Biochemist: The target is an aldehyde-activating protein from Erythrobacteraceae: MSYRSTCHCGTISATVSGDLPAEAMTCNCSICRRKGTVLHFVSSDEAALDAPTDKLGDYTFNKDAIHHHFCMVCGCTPFATGTDPQGNEMVAVNLRCVPECDLDQLKLTTVDGASF

The starting nanobody is: QVQLQESGGGLVQAGGSLRLSCAASGSTSGILIMGWYRQAPGKEREFVAGIFWFGGTDYADSVKGRFTISRDNDTVYLQMNSLKPEDTAVYYCAAGRSGGGFDEGSFQYWGQGTQVTVSS

This is the structural model for those sequences.
């Protein structure tokens, strides 16, 4: 079983192992409130990223290790990447970019103020 | 397998504080969430606080402003201030490999629980 998070034009995507998630996180921090992302985290070995290097945007700020990726063609944000405190690589999947995901059925957890 | 061991429970007067600890051991590298649930006699087990791998937190409304969850490596803490008799419960540490939230079903590993009793 797998699902795919894709930007609108199809240039960048992540293929994620497993069933569609039933839960997702939103964050009220400054970047997340602007992007409106609806996130589900997986270990990087559960996600295969397909993103040409010259089309994959990468925005970081402050000292955190979160890479807020975006499509340089259409601007959509199907995924972000980061590292947990133990050094394990993680992928944040933006479920708004998963066409088969019914966003209205997700149980949402709102995180206060934190950045990735 | 992951094993969770709670400590720090006990008896405290209303208005007091306690700090719970939960140490995780075993195959901890893929844990995306940790948190605390509690169960009072005759009630359903309820969410208290959760923490994501990146440090983001969420709290039940009944404990916001009084309880703080934090994490140091494989140990999660729950600092409980301004305790009320309604906080009396068995507190369970939990850990999960799910990445979206703190529903009870998102946690695959549970501790044995530690009793917290708040006297009036």
């Amino acid at each position: 079983m797998s699902y795919r998070s894709t930007c609108h034009c199809g240039t960048i995507s992540a293929t994620v192992s497993g069933d569609l998630p039933a839960e997702a996180m939103t964050c009220n921090c400054s970047i997340c409130r602007r992007k409106g992302t609806v996130l589900h985290f997986v270990s990087s070995d559960e996600a295969a990223l397909d993103a040409p290097t010259d089309k994959l945007g990468d925005y970081t700020f402050n000292k955190d290790a979160i890479h807020h990726h975006f499509c340089m063609v259409c601007g959509c944000t199907p995924f972000a990447t980061g590292t947990d405190p133990q050094g394990n690589e993680m992928v944040a999947v933006n479920l708004r970019c998963v066409p088969e995901c019914d966003l209205d059925q997700l149980k949402l957890t709102t995180v206060d103020g934190a950045s990735f | 397998q992951v094993q969770l061991q709670e400590s720090g429970g006990g008896l405290v007067q209303a208005g007091g504080s306690l700090r719970l600890s939960c140490a995780a051991s075993g195959s901890t590298s893929g844990i995306l969430i940790m948190g605390w649930y509690r169960q009072a006699p005759g009630k359903e087990r309820e969410f208290v606080a959760g923490i994501f791998w990146f440090g983001g937190t969420d709290y039940a409304d009944s404990v916001k402003g009084r309880f703080t969850i934090s994490r140091d490596n494989d140990t999660v803490y729950l600092q409980m201030n301004s305790l009320k008799p309604e906080d009396t419960a068995v507190y369970y540490c939990a850990a999960g490999r799910s990445g979206g939230g703190f529903d009870e079903g998102s946690f695959q590993y549970w501790g044995q629980g530690t009793q917290v009793t708040v006297s009036s």

Structural biologist: All structures and outcomes here are computed, not measured.

Biochemist: The first candidate makes T28V and D103L, numbering sequentially along the chain. T28 in CDR1 grazes target Q86; D103 in CDR3 lies against target E23 and salt-bridges K107. Would dropping it mean missing a better binder?

Structural biologist: Yes, it is predicted to bind better, and becomes the template for further edits. V28 has no lasting contact. L103 gives up the salt bridge but keeps the packing and a backbone hydrogen bond to target E23, which now also bonds to the backbones of binder G101 and F102. Removing repulsion between two acids probably helps, though neither edit is tested alone.

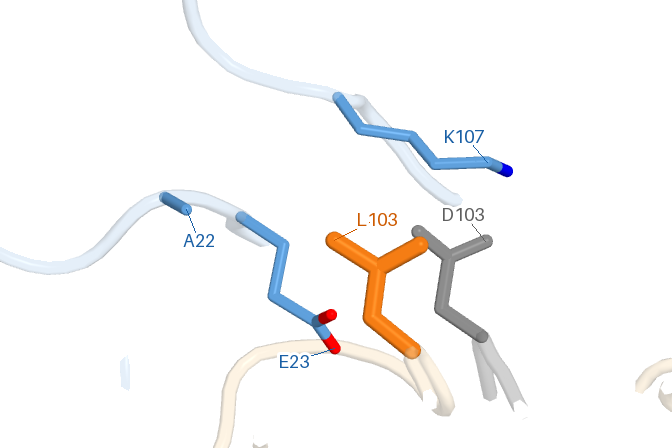
D103L is shown with target A22, E23 and K107, the old side chain gray, the new one orange and the target blue. The close-ups each come from a single predicted structure, whose polar contacts are dashed; a bond that most other predictions lack is treated as absent in the text.

Biochemist: Binder F54 in CDR2 rests on target M25, F41, V111 and F116, while G99 in CDR3 bonds backbone to backbone with target F41. What do F54L and G99V do to engagement?

Structural biologist: Probably much weaker engagement, with no reliable binding mode predicted. Leucine may cover too little surface, or valine may crowd the paired backbones.

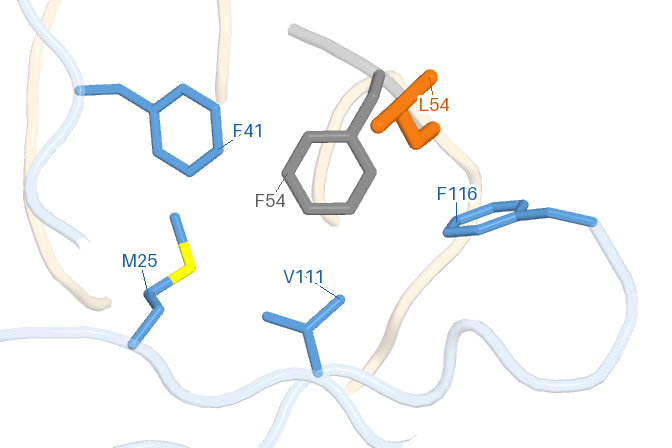
F54L is shown with target M25, F41, V111 and F116.

Biochemist: How does F54Y alone, on that same hydrophobic patch, affect binding strength?

Structural biologist: Predicted strength falls sharply. Y54 touches target V111, S115 and F116 but leaves M25 and F41. The added hydroxyl seems to suit this greasy site poorly, displacing the ring.

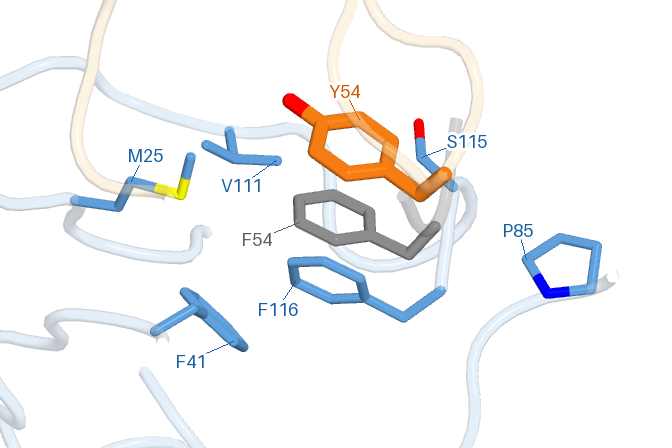
F54Y is shown with target M25, F41, V111, S115 and F116.

Biochemist: Binder S98 in CDR3 contacts target V42. Is S98F an improvement or a liability?

Structural biologist: A serious predicted liability. F98 adds target H40 and E46, but binder F52 loses target F41 and V111. The bulky ring may lever CDR2 out of position.

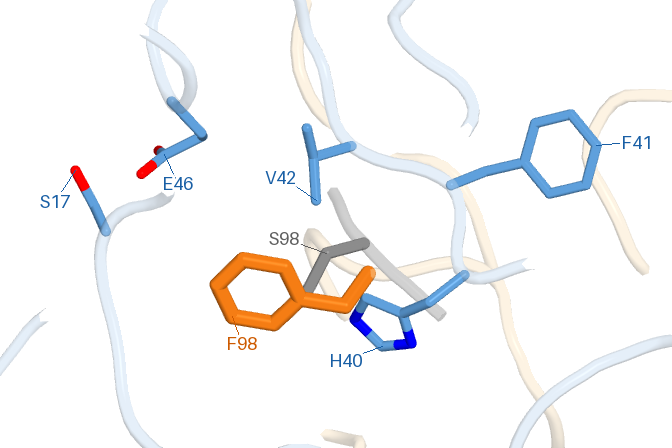
S98F is shown with target H40, V42 and E46.

Biochemist: Another candidate pairs S98F with S29L in CDR1, where serine brushes target N88. Would I miss a better binder by skipping it?

Structural biologist: No, predicted binding declines steeply. L29 settles against target N88 and F98 against V42 and E46, yet binder F52 again loses target F41. Gains at the edge apparently cannot offset a disturbed center.

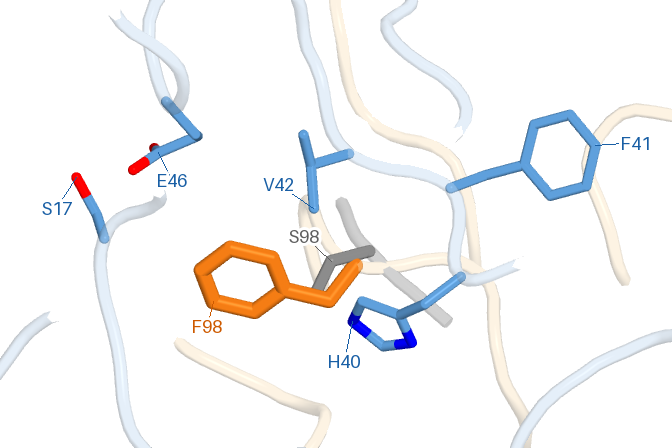
S98F is shown with target F41, V42 and E46.

Biochemist: Binder G99 and F102 in CDR3 make backbone hydrogen bonds to target F41 and E23, respectively. Predict the consequence of G99L with F102H.

Structural biologist: Probably far weaker engagement; no convincing complex forms. Crowding at binder position 99 is again plausible, but the histidine could contribute.

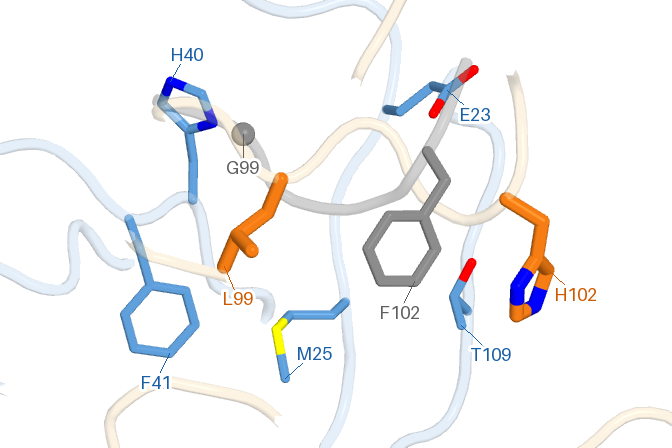
G99L and F102H are shown with target E23, F41 and T109.

Biochemist: What is the impact of G99S with G101S, where the binder backbone bonds to target F41 and E23?

Structural biologist: Computed binding strength drops greatly, and the nanobody's placement becomes uncertain. Even serine may be too large here, or the loop may need backbone angles that favor glycine.

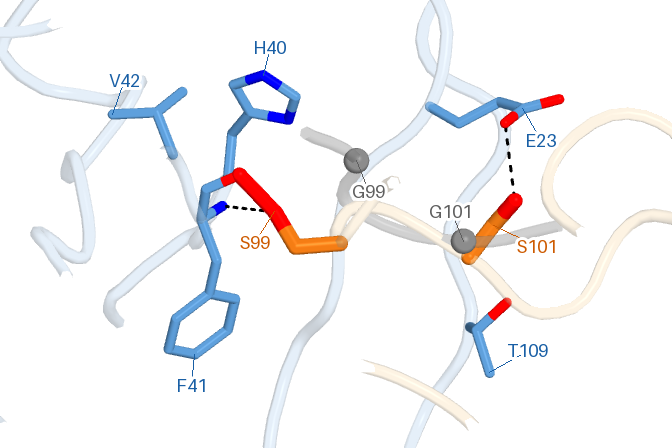
G99S and G101S are shown with target E23, H40 and F41.

Biochemist: Binder L32 in CDR1 meets target F41, V42 and M90, and F54 covers its hydrophobic patch. Do L32I and F54P help or hurt?

Structural biologist: They hurt predicted binding badly. I32 keeps those partners, whereas P54 only skims target F116. That points toward the missing aromatic ring, without clearing L32I.

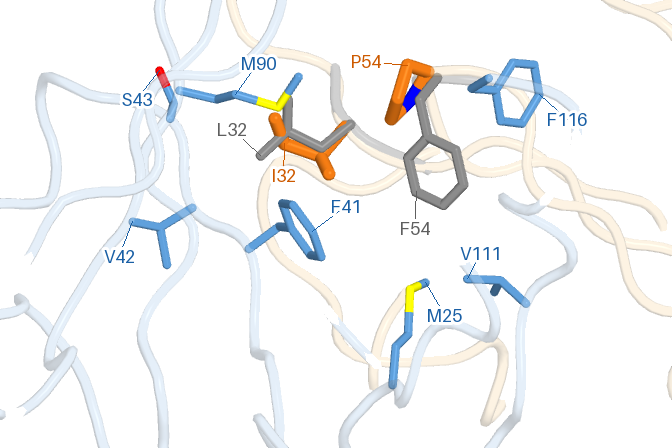
L32I and F54P are shown with target F41, V42, M90 and F116.

Biochemist: Binder F52 sits against target M25, F41 and V111; the backbone of binder G100 bonds to target M25 and H40. Would omitting F52Y with G100Y cost me a better binder?

Structural biologist: No, expected binding is far worse, with no dependable arrangement of the pair. A buried hydroxyl or a large ring in the tight loop could be responsible.

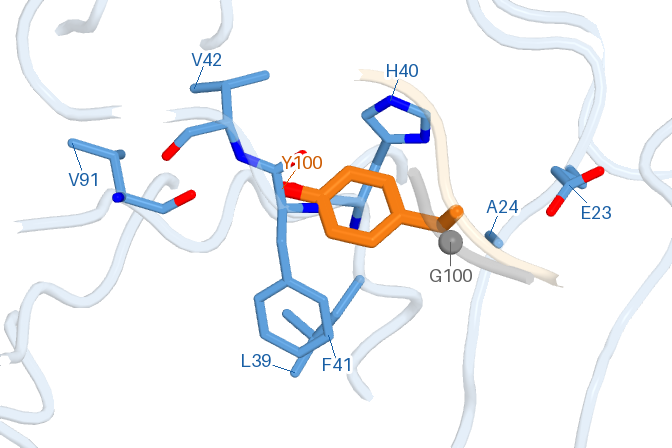
G100Y is laid onto the template's pose beside target A24, L39, H40 and F41.

Biochemist: What do you predict for L32E with F102R? The leucine touches target F41, V42 and M90, and the phenylalanine's backbone bonds to target E23.

Structural biologist: Probably much weaker engagement. There is no trustworthy complex to inspect, but burying glutamate among hydrophobic residues should be costly. The arginine's share is unknown.

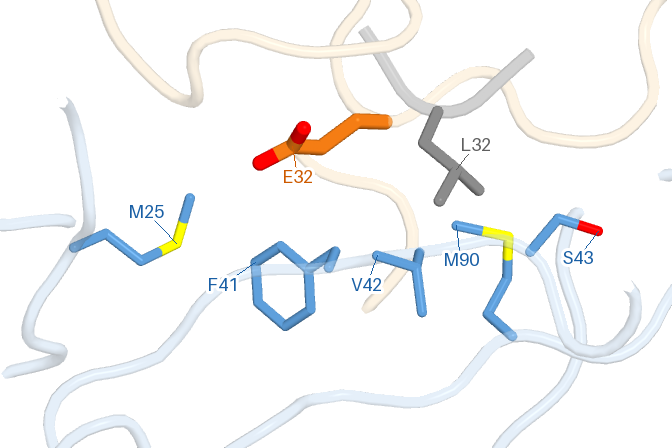
L32E is shown with target F41, V42 and M90.

Biochemist: How do F52I and L103G affect binding strength? The ring contacts target M25, F41 and V111, and the leucine target E23 and K107.

Structural biologist: Modelled strength decreases greatly. I52 retains target M25 and F41 but loses V111, and G103 hardly reaches its former partners. Both smaller residues likely leave gaps, which new backbone bonds elsewhere do not make up for.

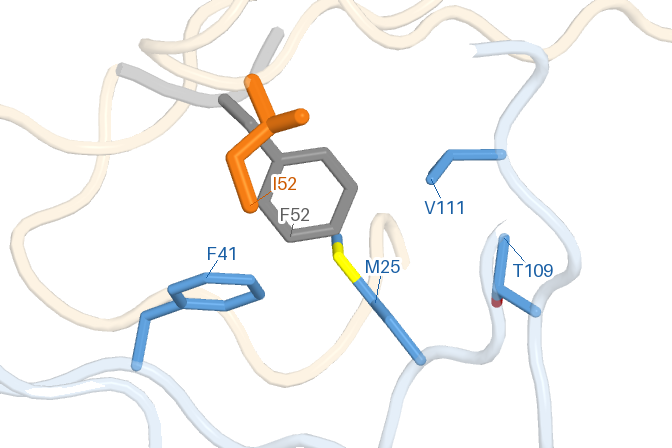
F52I is shown with target M25, F41 and V111.

Biochemist: Binder G100 bonds to target M25 and H40, and G101 to target E23. Is G100S with G101D a benefit or a liability?

Structural biologist: A major predicted liability, leaving no credible binding mode. Both edits restrict the loop, and aspartate may also repel target E23.

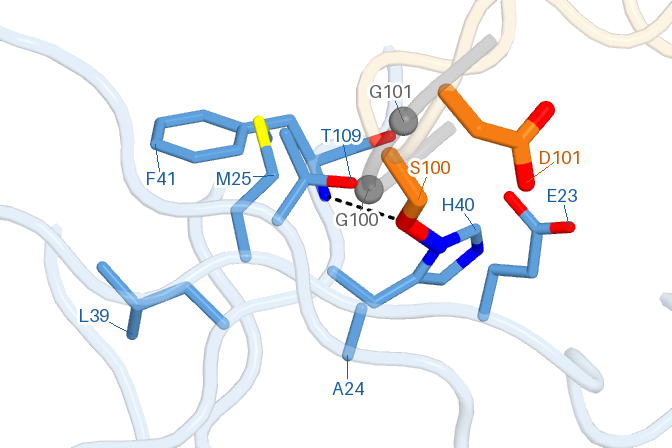
G100S and G101D are shown with target E23, M25 and H40.

Biochemist: G101T alone changes the glycine bonded to target E23. Would leaving it out mean missing a better binder?

Structural biologist: No, predicted binding is much poorer, again without a well-defined complex. Replacing this one glycine is enough, probably because branched threonine cannot fit the turn.

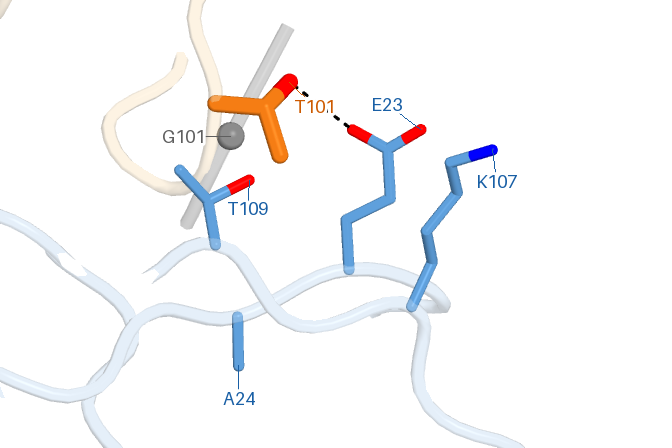
G101T is shown with target E23, A24, K107 and T109.

Biochemist: Binder G96, early in CDR3, has no persistent target contact. What does G96A do to engagement?

Structural biologist: Probably stronger engagement, and on that prediction it joins the template. A96 has no persistent contact either, and binder G101 loses its bond to target E23, so the contacts don't explain the gain. Alanine might steady the loop's base.

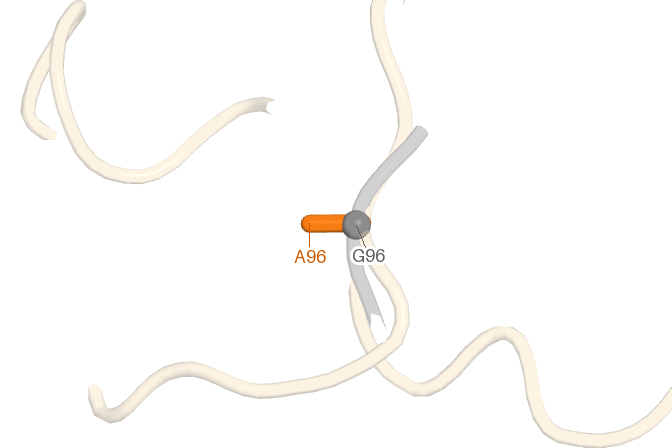
G96A is shown with no target residue near enough to draw.

Biochemist: Binder I31 in CDR1 lacks a stable target contact, while W53 in CDR2 touches target F41, I66, D84 and M90. What is the impact of I31M with W53F?

Structural biologist: Predicted binding strength increases, and both edits enter the template. M31 still lacks a stable contact, and F53 keeps all those partners except I66. Target Q86 now hydrogen-bonds to binder framework residue D74 instead of N73. The smaller ring may seat more comfortably, but either edit could be responsible.

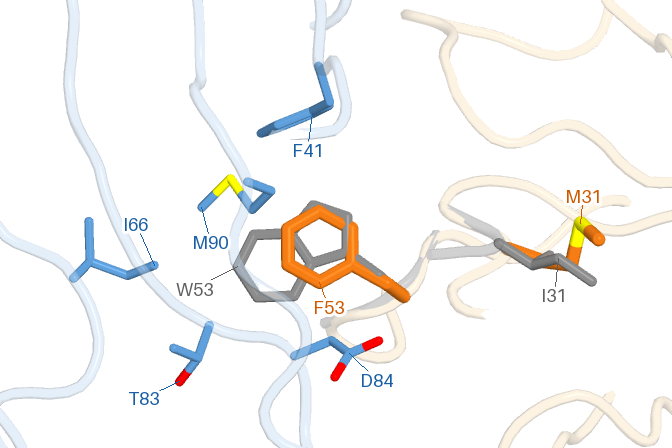
W53F and I31M are shown with target F41, I66, D84 and M90.

Biochemist: Binder F54 still covers target M25, F41, V111 and F116, and S98 touches target V42. Does F54L with S98G improve binding or impair it?

Structural biologist: It severely impairs predicted binding. L54 keeps only target F116, and G98 merely grazes target F41. Lost packing at either position could explain it.

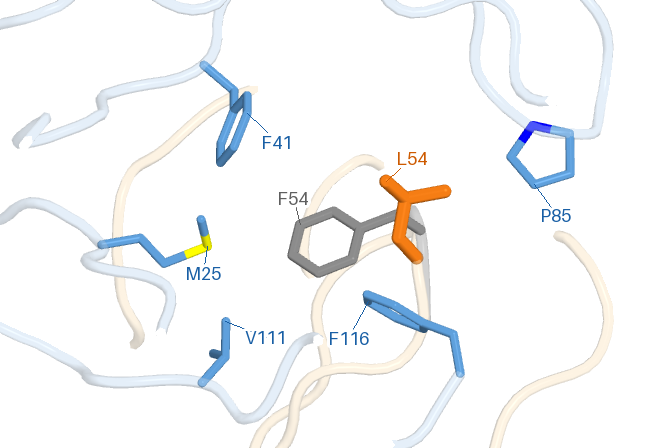
F54L is shown with target M25, F41, V111 and F116.

Biochemist: Which design comes out best overall?

Structural biologist: The one carrying T28V, I31M, W53F, G96A and D103L, which has a confidently modelled interface and is predicted to bind far better than the start: QVQLQESGGGLVQAGGSLRLSCAASGSVSGMLIMGWYRQAPGKEREFVAGIFFFGGTDYADSVKGRFTISRDNDTVYLQMNSLKPEDTAVYYCAAARSGGGFLEGSFQYWGQGTQVTVSS

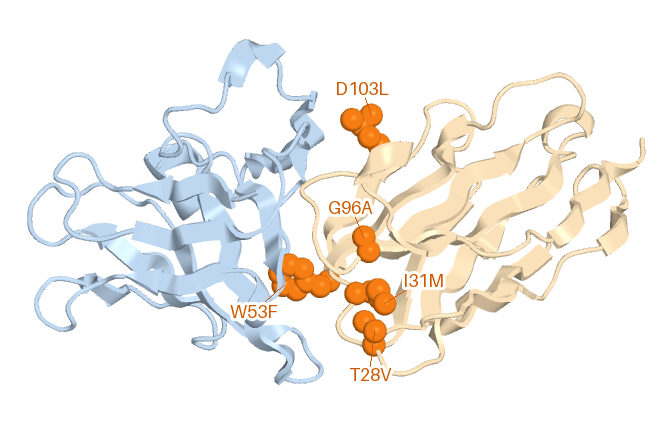
The final complex shows the target in pale blue and the binder in pale orange, with changed side chains as orange spheres.

Biochemist: So what does this target want from a binder?

Structural biologist: The predictions favor a hydrophobic cluster of binder L32, F52, F53 and F54 around target F41, extending to M25, V42, M90, V111 and F116. Phenylalanine looks best at binder position 54, where even tyrosine fares much worse.

In CDR3, they favor glycines at 99 to 101, with G99 and G100 bonding to the backbones of target F41 and M25. Every candidate altering that stretch loses its defined binding mode, although only position 101 is tested alone. Around it, they favor alanine at 96, serine at 98 and leucine at 103, against target E23 and K107. Binder R97 adds a salt bridge to target D45, and binder S106 a hydrogen bond to target E23, though neither is varied.

They argue against adding hydroxyls or charges to the hydrophobic cluster, replacing its rings with aliphatic side chains, putting bulk at binder position 98 and, more tentatively, placing an acid beside target E23.